The binding site on coiled-coil-helix-coiled-coil-helix domain-containing protein 7, from Pancrustacea, posed a problem of mixed chemistry. Its helices displayed aliphatic, aromatic and sulfur-containing side chains among lysines, asparagines and acidic residues, so a binder had to cover nonpolar surface while accommodating the polar groups beside it. A series of nanobody mutants was ranked against this site. All structures were computed, and every effect described is a model's assessment of the interface, untested by experiment.

Target sequence: MPRNQNAEQDNPCLKEQELSFKCLNKNNFDRDKCEIYFANYNNCKEFWNKVKTERRAKGIAPYLPPLEERDGIKAEYMKGKPQQS

Starting nanobody: QVQLQESGGGLVQAGGSLRLSCTTSGRTSSITVMSWFRQAPGEEREFVGAIVLEVDETYYADSVKGRFTISRDNAKNTFYLQMNSLKTEDTAVYYCAASRGLWFIDNPENYDYWGQGTQVTVSS

Structure prediction before any mutation:
Amino acid sequence: MPRNQNAEQDNPCLKEQELSFKCLNKNNFDRDKCEIYFANYNNCKEFWNKVKTERRAKGIAPYLPPLEERDGIKAEYMKGKPQQS
Amino acid sequence: QVQLQESGGGLVQAGGSLRLSCTTSGRTSSITVMSWFRQAPGEEREFVGAIVLEVDETYYADSVKGRFTISRDNAKNTFYLQMNSLKTEDTAVYYCAASRGLWFIDNPENYDYWGQGTQVTVSS
Repeated sequence: MPRNQNAEQDNPCLKEQELSFKCLNKNNFDRDKCEIYFANYNNCKEFWNKVKTERRAKGIAPYLPPLEERDGIKAEYMKGKPQQS
Repeated sequence: QVQLQESGGGLVQAGGSLRLSCTTSGRTSSITVMSWFRQAPGEEREFVGAIVLEVDETYYADSVKGRFTISRDNAKNTFYLQMNSLKTEDTAVYYCAASRGLWFIDNPENYDYWGQGTQVTVSS
């Protein structure tokens, strides 16, 4: 299969991954300074894995939602999430 | 507590430019992302752009890319939105927002602190 030209289609956490790399580059690859960026990327991956698992269980394909549906799915999740001060 | 105050809104002709300012005060050391959102009457708040402060990385909605630019002046605790080539579709109340997290930076539910908003009206 040729390489995927639309990385965002296949990786819903592309921005979070890129932020992690940018943090490492800015901080001379000091991983301790970038812990919140790694956590953010991991949280993003965990979220979309749960979404895919739920859609697979319901038989809703594609299991990774199309780009146009993702913002709505994220917004619904965020409405239920407690805010921290 | 973090307080945000927008300024710089107003009436401008299509094709024109406007610069919005957002002054921050309070306990800002924990803030990781500053962003601009906008809301037209009857619509939900729409992401305009954000800056991730540690890495100085900016992000923009597709509808404003190439026309809007985010910048900041740390000495003045001020966060800017430069809006060029304005269109009537840009008419909205513009909000400055701040978050302590990095999760879904383009979603308004991520943001803990909000300004009161400043009106931008673009006439044809």

Residues were numbered sequentially along each chain, without an antibody scheme. In the starting model, CDR2 lay against target Lys15, Leu19, Lys22, Cys23 and Tyr37, while CDR3 reached from target Ile36 and Asn40 to Phe47 and Met78. Each mutant was made from and compared with the reference, the best design up to that point.

Tyrosine in place of binder Val55 was predicted to be deleterious. The valine in CDR2 had rested against target Cys23, whereas the mutant could not be placed reliably. The ring may have been too bulky, but there were no dependable contacts to confirm this.

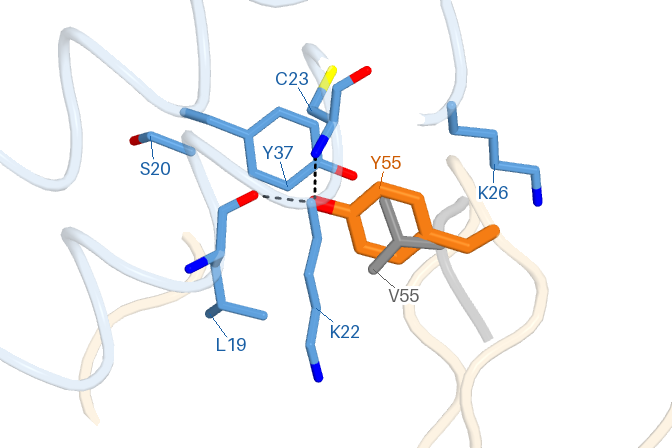
Tyrosine (new side chain, orange) in place of Val55 (old side chain, gray), with target residues including Lys22, Cys23 and Tyr37 in blue. Only one of the repeated predictions is pictured each time, with dashes for its possible hydrogen bonds; the text counts only contacts that most of the models share.

A mutant with glutamate in place of binder Val55 and leucine in place of Tyr59 was predicted to be neutral. Position 55 exchanged its contact with target Cys23 for a backbone hydrogen bond to Lys26. The leucine kept the tyrosine's partners, target Lys15 and Leu19, and added Glu18. Gains and losses may have balanced, and neither mutation was kept.

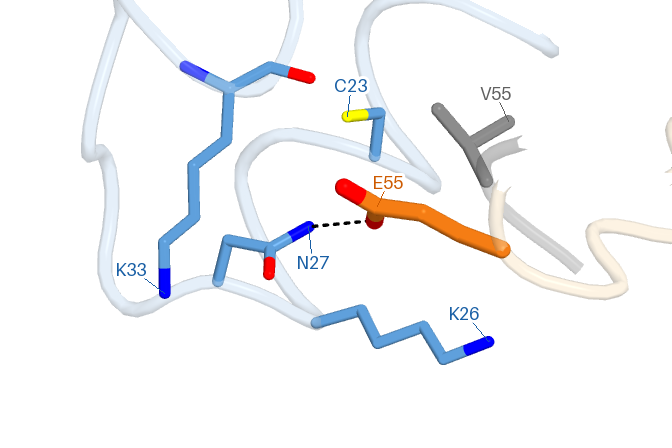
Glutamate in place of Val55, with target Cys23, Lys26 and Asn27, the old binder superposed on the new pose.

Glycine in place of binder Phe104, in CDR3, was predicted to be harmless. The ring had lain against target Phe47, Lys74 and Met78, while glycine only grazed Met78. New contacts possibly compensated: binder Trp103 reached target Lys74, and binder Glu54 formed a backbone hydrogen bond to target Lys26. The reference stayed the same.

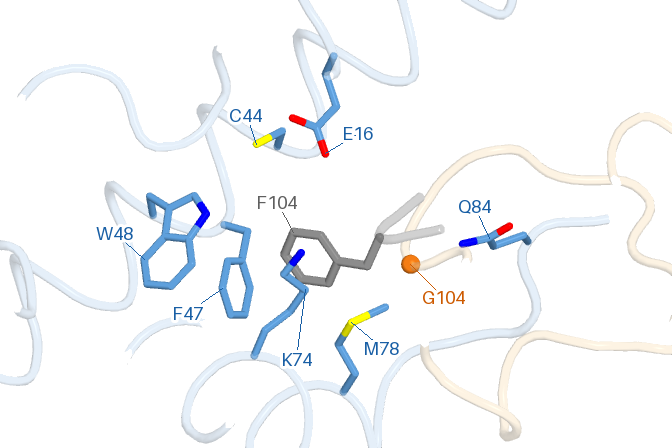
Glycine in place of Phe104, with target Phe47, Lys74 and Met78.

With valine in place of binder Phe104 and threonine in place of Asp112, the predicted effect was again neutral. Valine retained only target Met78, and position 112 had no persistent contact before or after. The starting design, still the reference, thus seemed not to depend on a ring at 104.

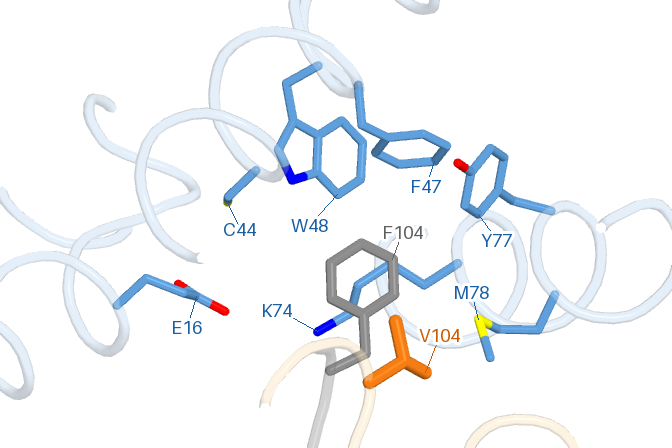
Valine in place of Phe104, with target Phe47, Lys74, Tyr77 and Met78.

Leucine in place of binder Trp103 was predicted to be beneficial, and this mutant became the reference. The tryptophan in CDR3 had touched target Asn43, Cys44, Phe47 and Tyr77. Leucine preserved the backbone hydrogen bond to target Asn40 and settled against Asn40 and Cys44. A compact aliphatic group perhaps fitted this helical surface more comfortably than the broad indole, despite its shorter reach.

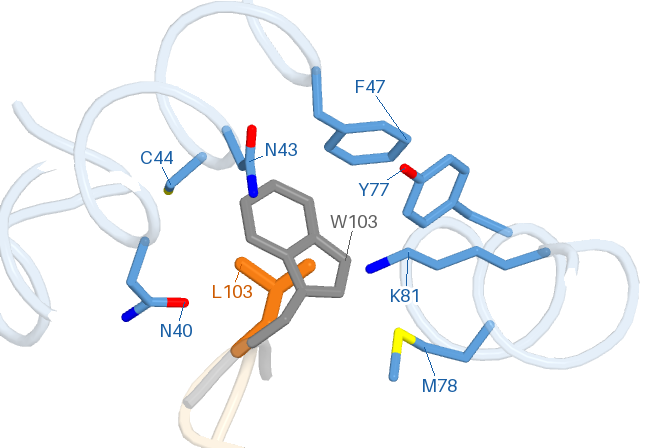
Leucine in place of Trp103, with target Asn40, Asn43, Cys44, Phe47 and Tyr77.

Isoleucine in place of binder Tyr59 was predicted to be neutral and was not retained. Like the tyrosine, it covered target Lys15 and Leu19, and it also met Glu18. The aromatic ring and its hydroxyl therefore appeared dispensable.

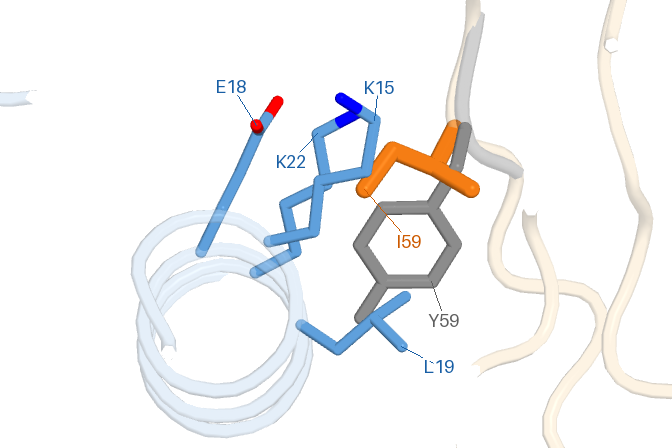
Isoleucine in place of Tyr59, with target Lys15, Glu18 and Leu19, the old binder superposed on the new pose.

Together, threonine in place of binder Glu57 and glycine in place of Glu109 were predicted to be helpful, and both entered the reference. In CDR2, Glu57 had contacted target Leu19 and formed a salt bridge with Lys22, whereas threonine simply leaned on Lys22. In CDR3, Glu109 had lain against target Ala75, Met78 and Lys79, while glycine hardly reached Met78. Removing carboxylates from partly nonpolar surroundings may have outweighed the lost salt bridge, although neither mutation was tested alone.

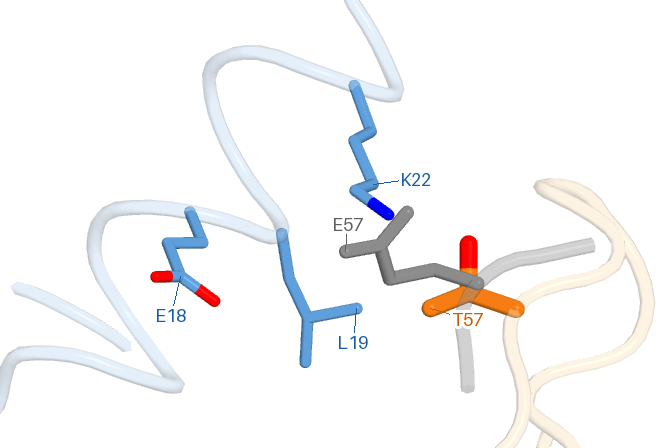
Threonine in place of Glu57, with target Glu18, Leu19 and Lys22.

Proline in place of binder Arg100 was predicted to be harmless, leaving the reference unchanged. This CDR3 arginine had only brushed Gln84 in the target's terminal loop, and proline made no lasting contact, so there was probably little to lose.

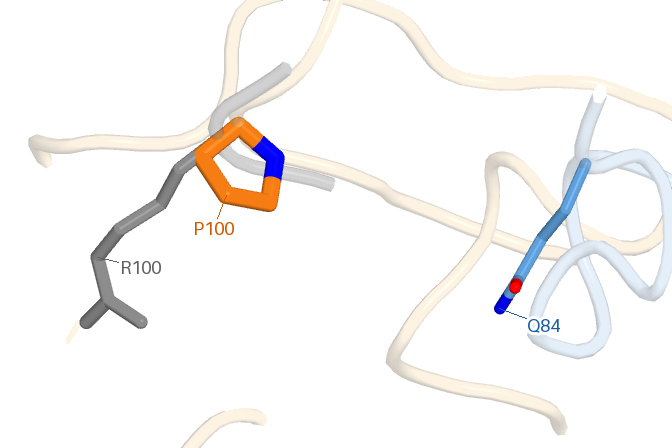
Proline in place of Arg100, with target Gln84.

The combination of methionine in place of binder Glu54 and valine in place of Phe104 was predicted to be strongly deleterious. Glu54 had rested on target Tyr37 and hydrogen-bonded to it, and Phe104 had contacted target Phe47, Lys74, Tyr77 and Met78. No reliable arrangement was found for the mutant. Methionine is a poor substitute for a carboxylate as a hydrogen-bond acceptor, which offered one explanation. However, valine at 104 had been tolerated only beside Trp103, and the ring may have mattered more once that neighbor was leucine.

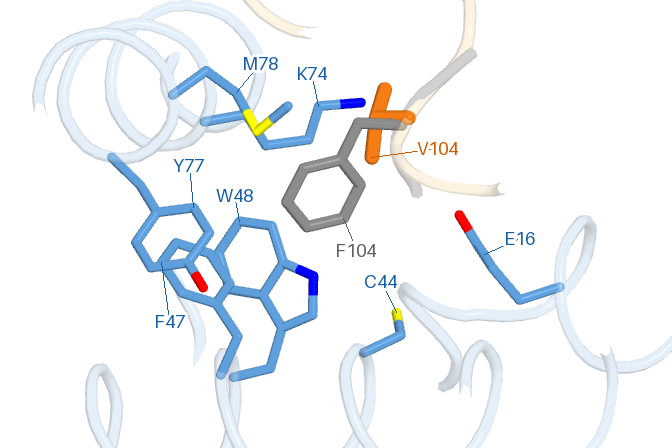
Valine in place of Phe104, with target Phe47, Lys74, Tyr77 and Met78, the mutant superposed on the reference pose.

Tryptophan in place of binder Leu102 was predicted to be very harmful. This CDR3 leucine had nestled against target Ile36, Tyr37 and Asn40, with a backbone hydrogen bond to Asn40. Tryptophan touched the same residues and Leu19 as well, but the hydrogen bond disappeared. Its bulk plausibly displaced the loop backbone.

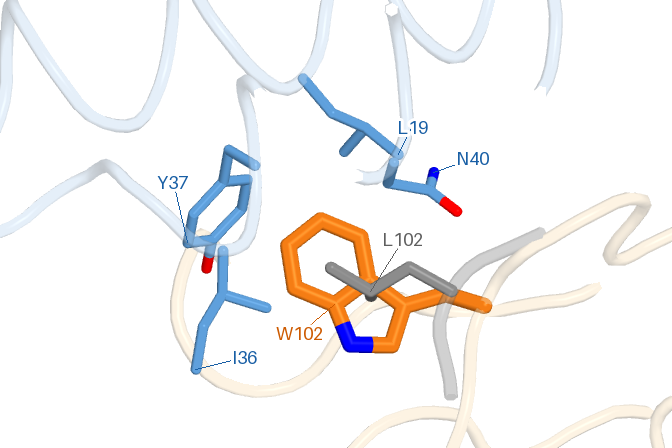
Tryptophan in place of Leu102, with target Leu19, Ile36, Tyr37 and Asn40.

For glutamate in place of binder Tyr59, the prediction was neutral. It gained a salt bridge with target Lys15 but gave up Leu19, and binder Ile105 lost contact with that lysine. Charge pairing apparently just offset the lost nonpolar contact, and the tyrosine stayed.

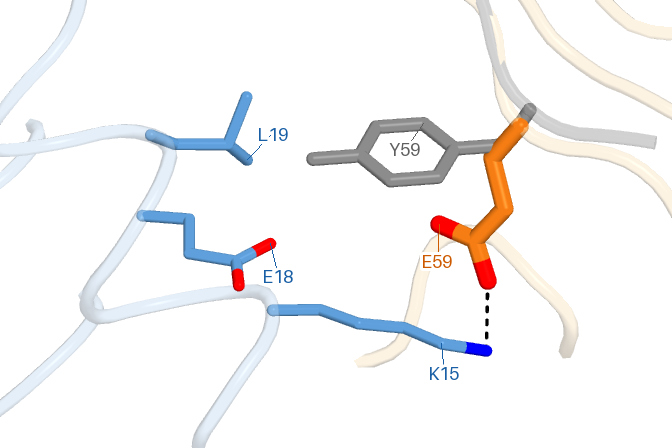
Glutamate in place of Tyr59, with target Lys15, Glu18 and Leu19.

Threonine in place of binder Leu103, paired with asparagine in place of Asp106, was predicted to be deleterious. Position 103 lost target Cys44 and its backbone hydrogen bond to Asn40, touching Met78 instead. Asparagine removed a negative charge near target Asp71 but also ended a salt bridge with Lys74. Either loss in CDR3 could have been responsible.

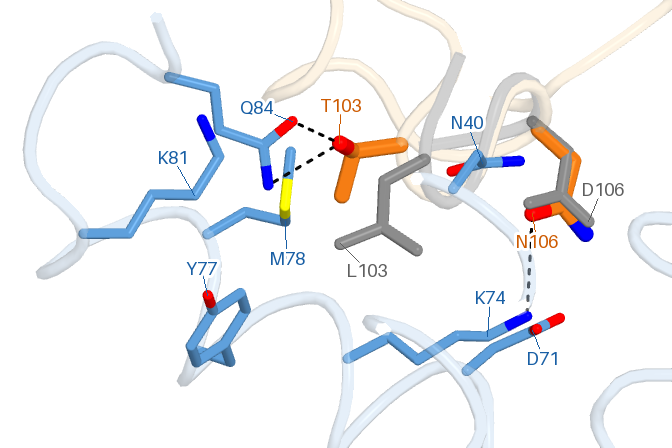
Threonine in place of Leu103 and asparagine in place of Asp106, with target Asn40, Asp71, Lys74 and Met78.

Histidine in place of binder Arg100 was predicted to be neutral and was not carried forward. Both side chains merely skimmed target Gln84, consistent with a position at the margin of the interface.

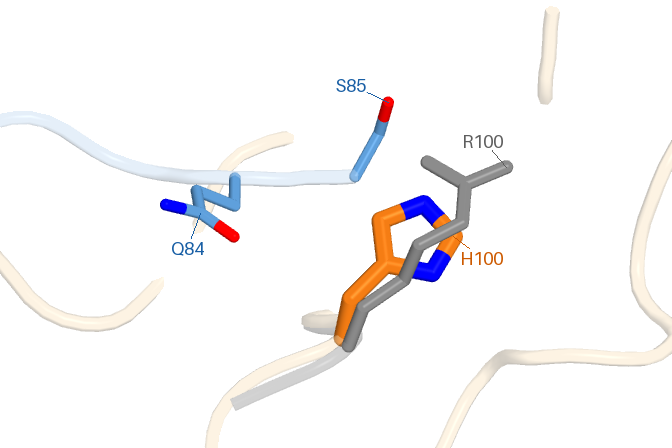
Histidine in place of Arg100, with target Gln84 and Ser85.

Isoleucine in place of binder Asn107 was predicted to be beneficial and was added to the reference. The asparagine had contacted only target Met78, whereas isoleucine extended along the helix over Asp71, Lys74, Ala75 and Met78. A branched hydrocarbon probably suited the alanine, the methionine and the aliphatic stem of the lysine better than an amide did. The gain came even though binder Ile105 parted from target Lys15.

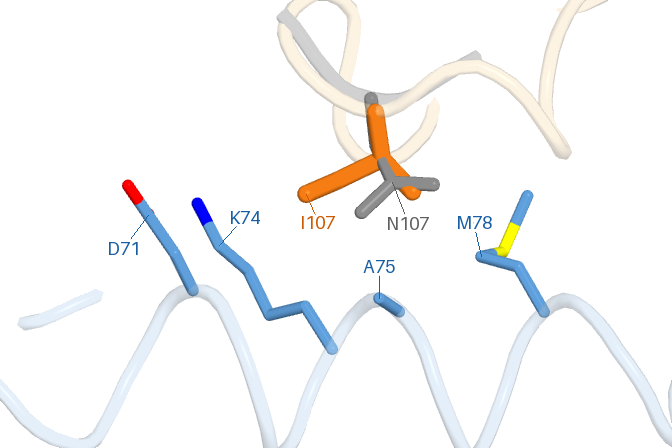
Isoleucine in place of Asn107, with target Asp71, Lys74, Ala75 and Met78.

Aspartate in place of binder Thr57 was predicted to be severely harmful. In the reference, threonine had sat against target Leu19. Aspartate instead formed a salt bridge with target Lys26 and a hydrogen bond to Tyr37, and the nanobody shifted. Binder Val52 and Val55 left target Leu19 and Lys22, respectively, for Tyr37, and binder Glu54 lost its hydrogen bond to that tyrosine. The short carboxylate seemingly found polar partners at the expense of the wider CDR2 fit.

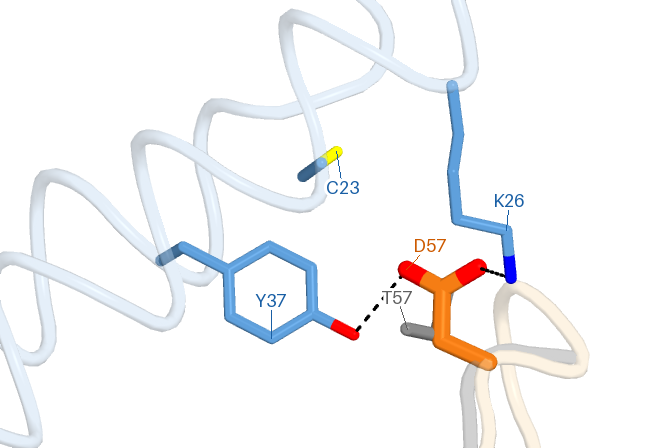
Aspartate in place of Thr57, with target Cys23, Lys26 and Tyr37, the old binder superposed on the new pose.

Tyrosine in place of binder Leu102 was predicted to be harmful. It still met target Ile36, Tyr37 and Asn40, but the backbone hydrogen bond to Asn40 was absent, and binder Thr57 separated from target Leu19. Both aromatic replacements thus cost the same bond, suggesting limited room at this position.

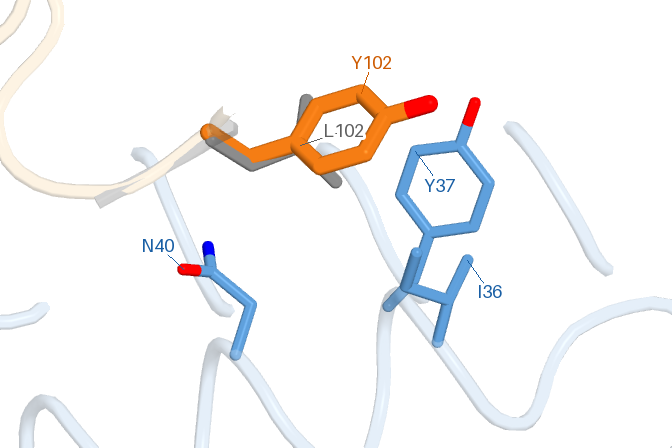
Tyrosine in place of Leu102, with target Ile36, Tyr37 and Asn40.

The best design of the series carried threonine in place of Glu57, leucine in place of Trp103, isoleucine in place of Asn107 and glycine in place of Glu109. Collectively these mutations were predicted to be highly beneficial relative to the start, with moderate confidence in the modelled interface.

Final nanobody: QVQLQESGGGLVQAGGSLRLSCTTSGRTSSITVMSWFRQAPGEEREFVGAIVLEVDTTYYADSVKGRFTISRDNAKNTFYLQMNSLKTEDTAVYYCAASRGLLFIDIPGNYDYWGQGTQVTVSS

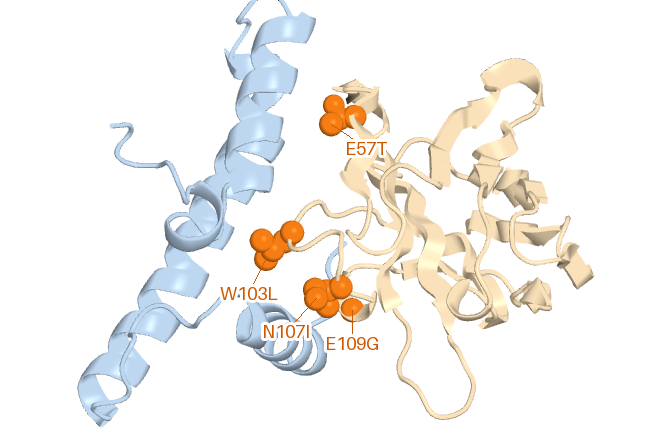
The final complex, with the target in pale blue, the binder in pale orange and the side chains that differ from the start as orange spheres.

In CDR3, the predictions favored medium-sized aliphatic side chains: leucine at binder position 102 against target Ile36 and Tyr37, leucine at 103 against target Cys44, and isoleucine at 107 against target Ala75 and Met78. Both leucines made backbone hydrogen bonds to target Asn40, and the mutants modelled without either one ranked lower. Binder Phe104 and Asp106 completed this patch, although the ring was dispensable beside Trp103 and the aspartate was never changed alone.

In CDR2, the favored arrangement placed small uncharged residues, binder Val52, Val55 and Thr57, over target Leu19, Lys22 and Cys23, with binder Glu54 hydrogen-bonded to target Tyr37. Binder positions 59 and 100 accepted varied chemistry. The predictions argued against large aromatics at binder positions 55, 102 and 103, against aspartate at 57, and against pairing Met54 with Val104 or Thr103 with Asn106. Overall, they favored well-fitted nonpolar contact and intact hydrogen bonds over added bulk or additional salt bridges.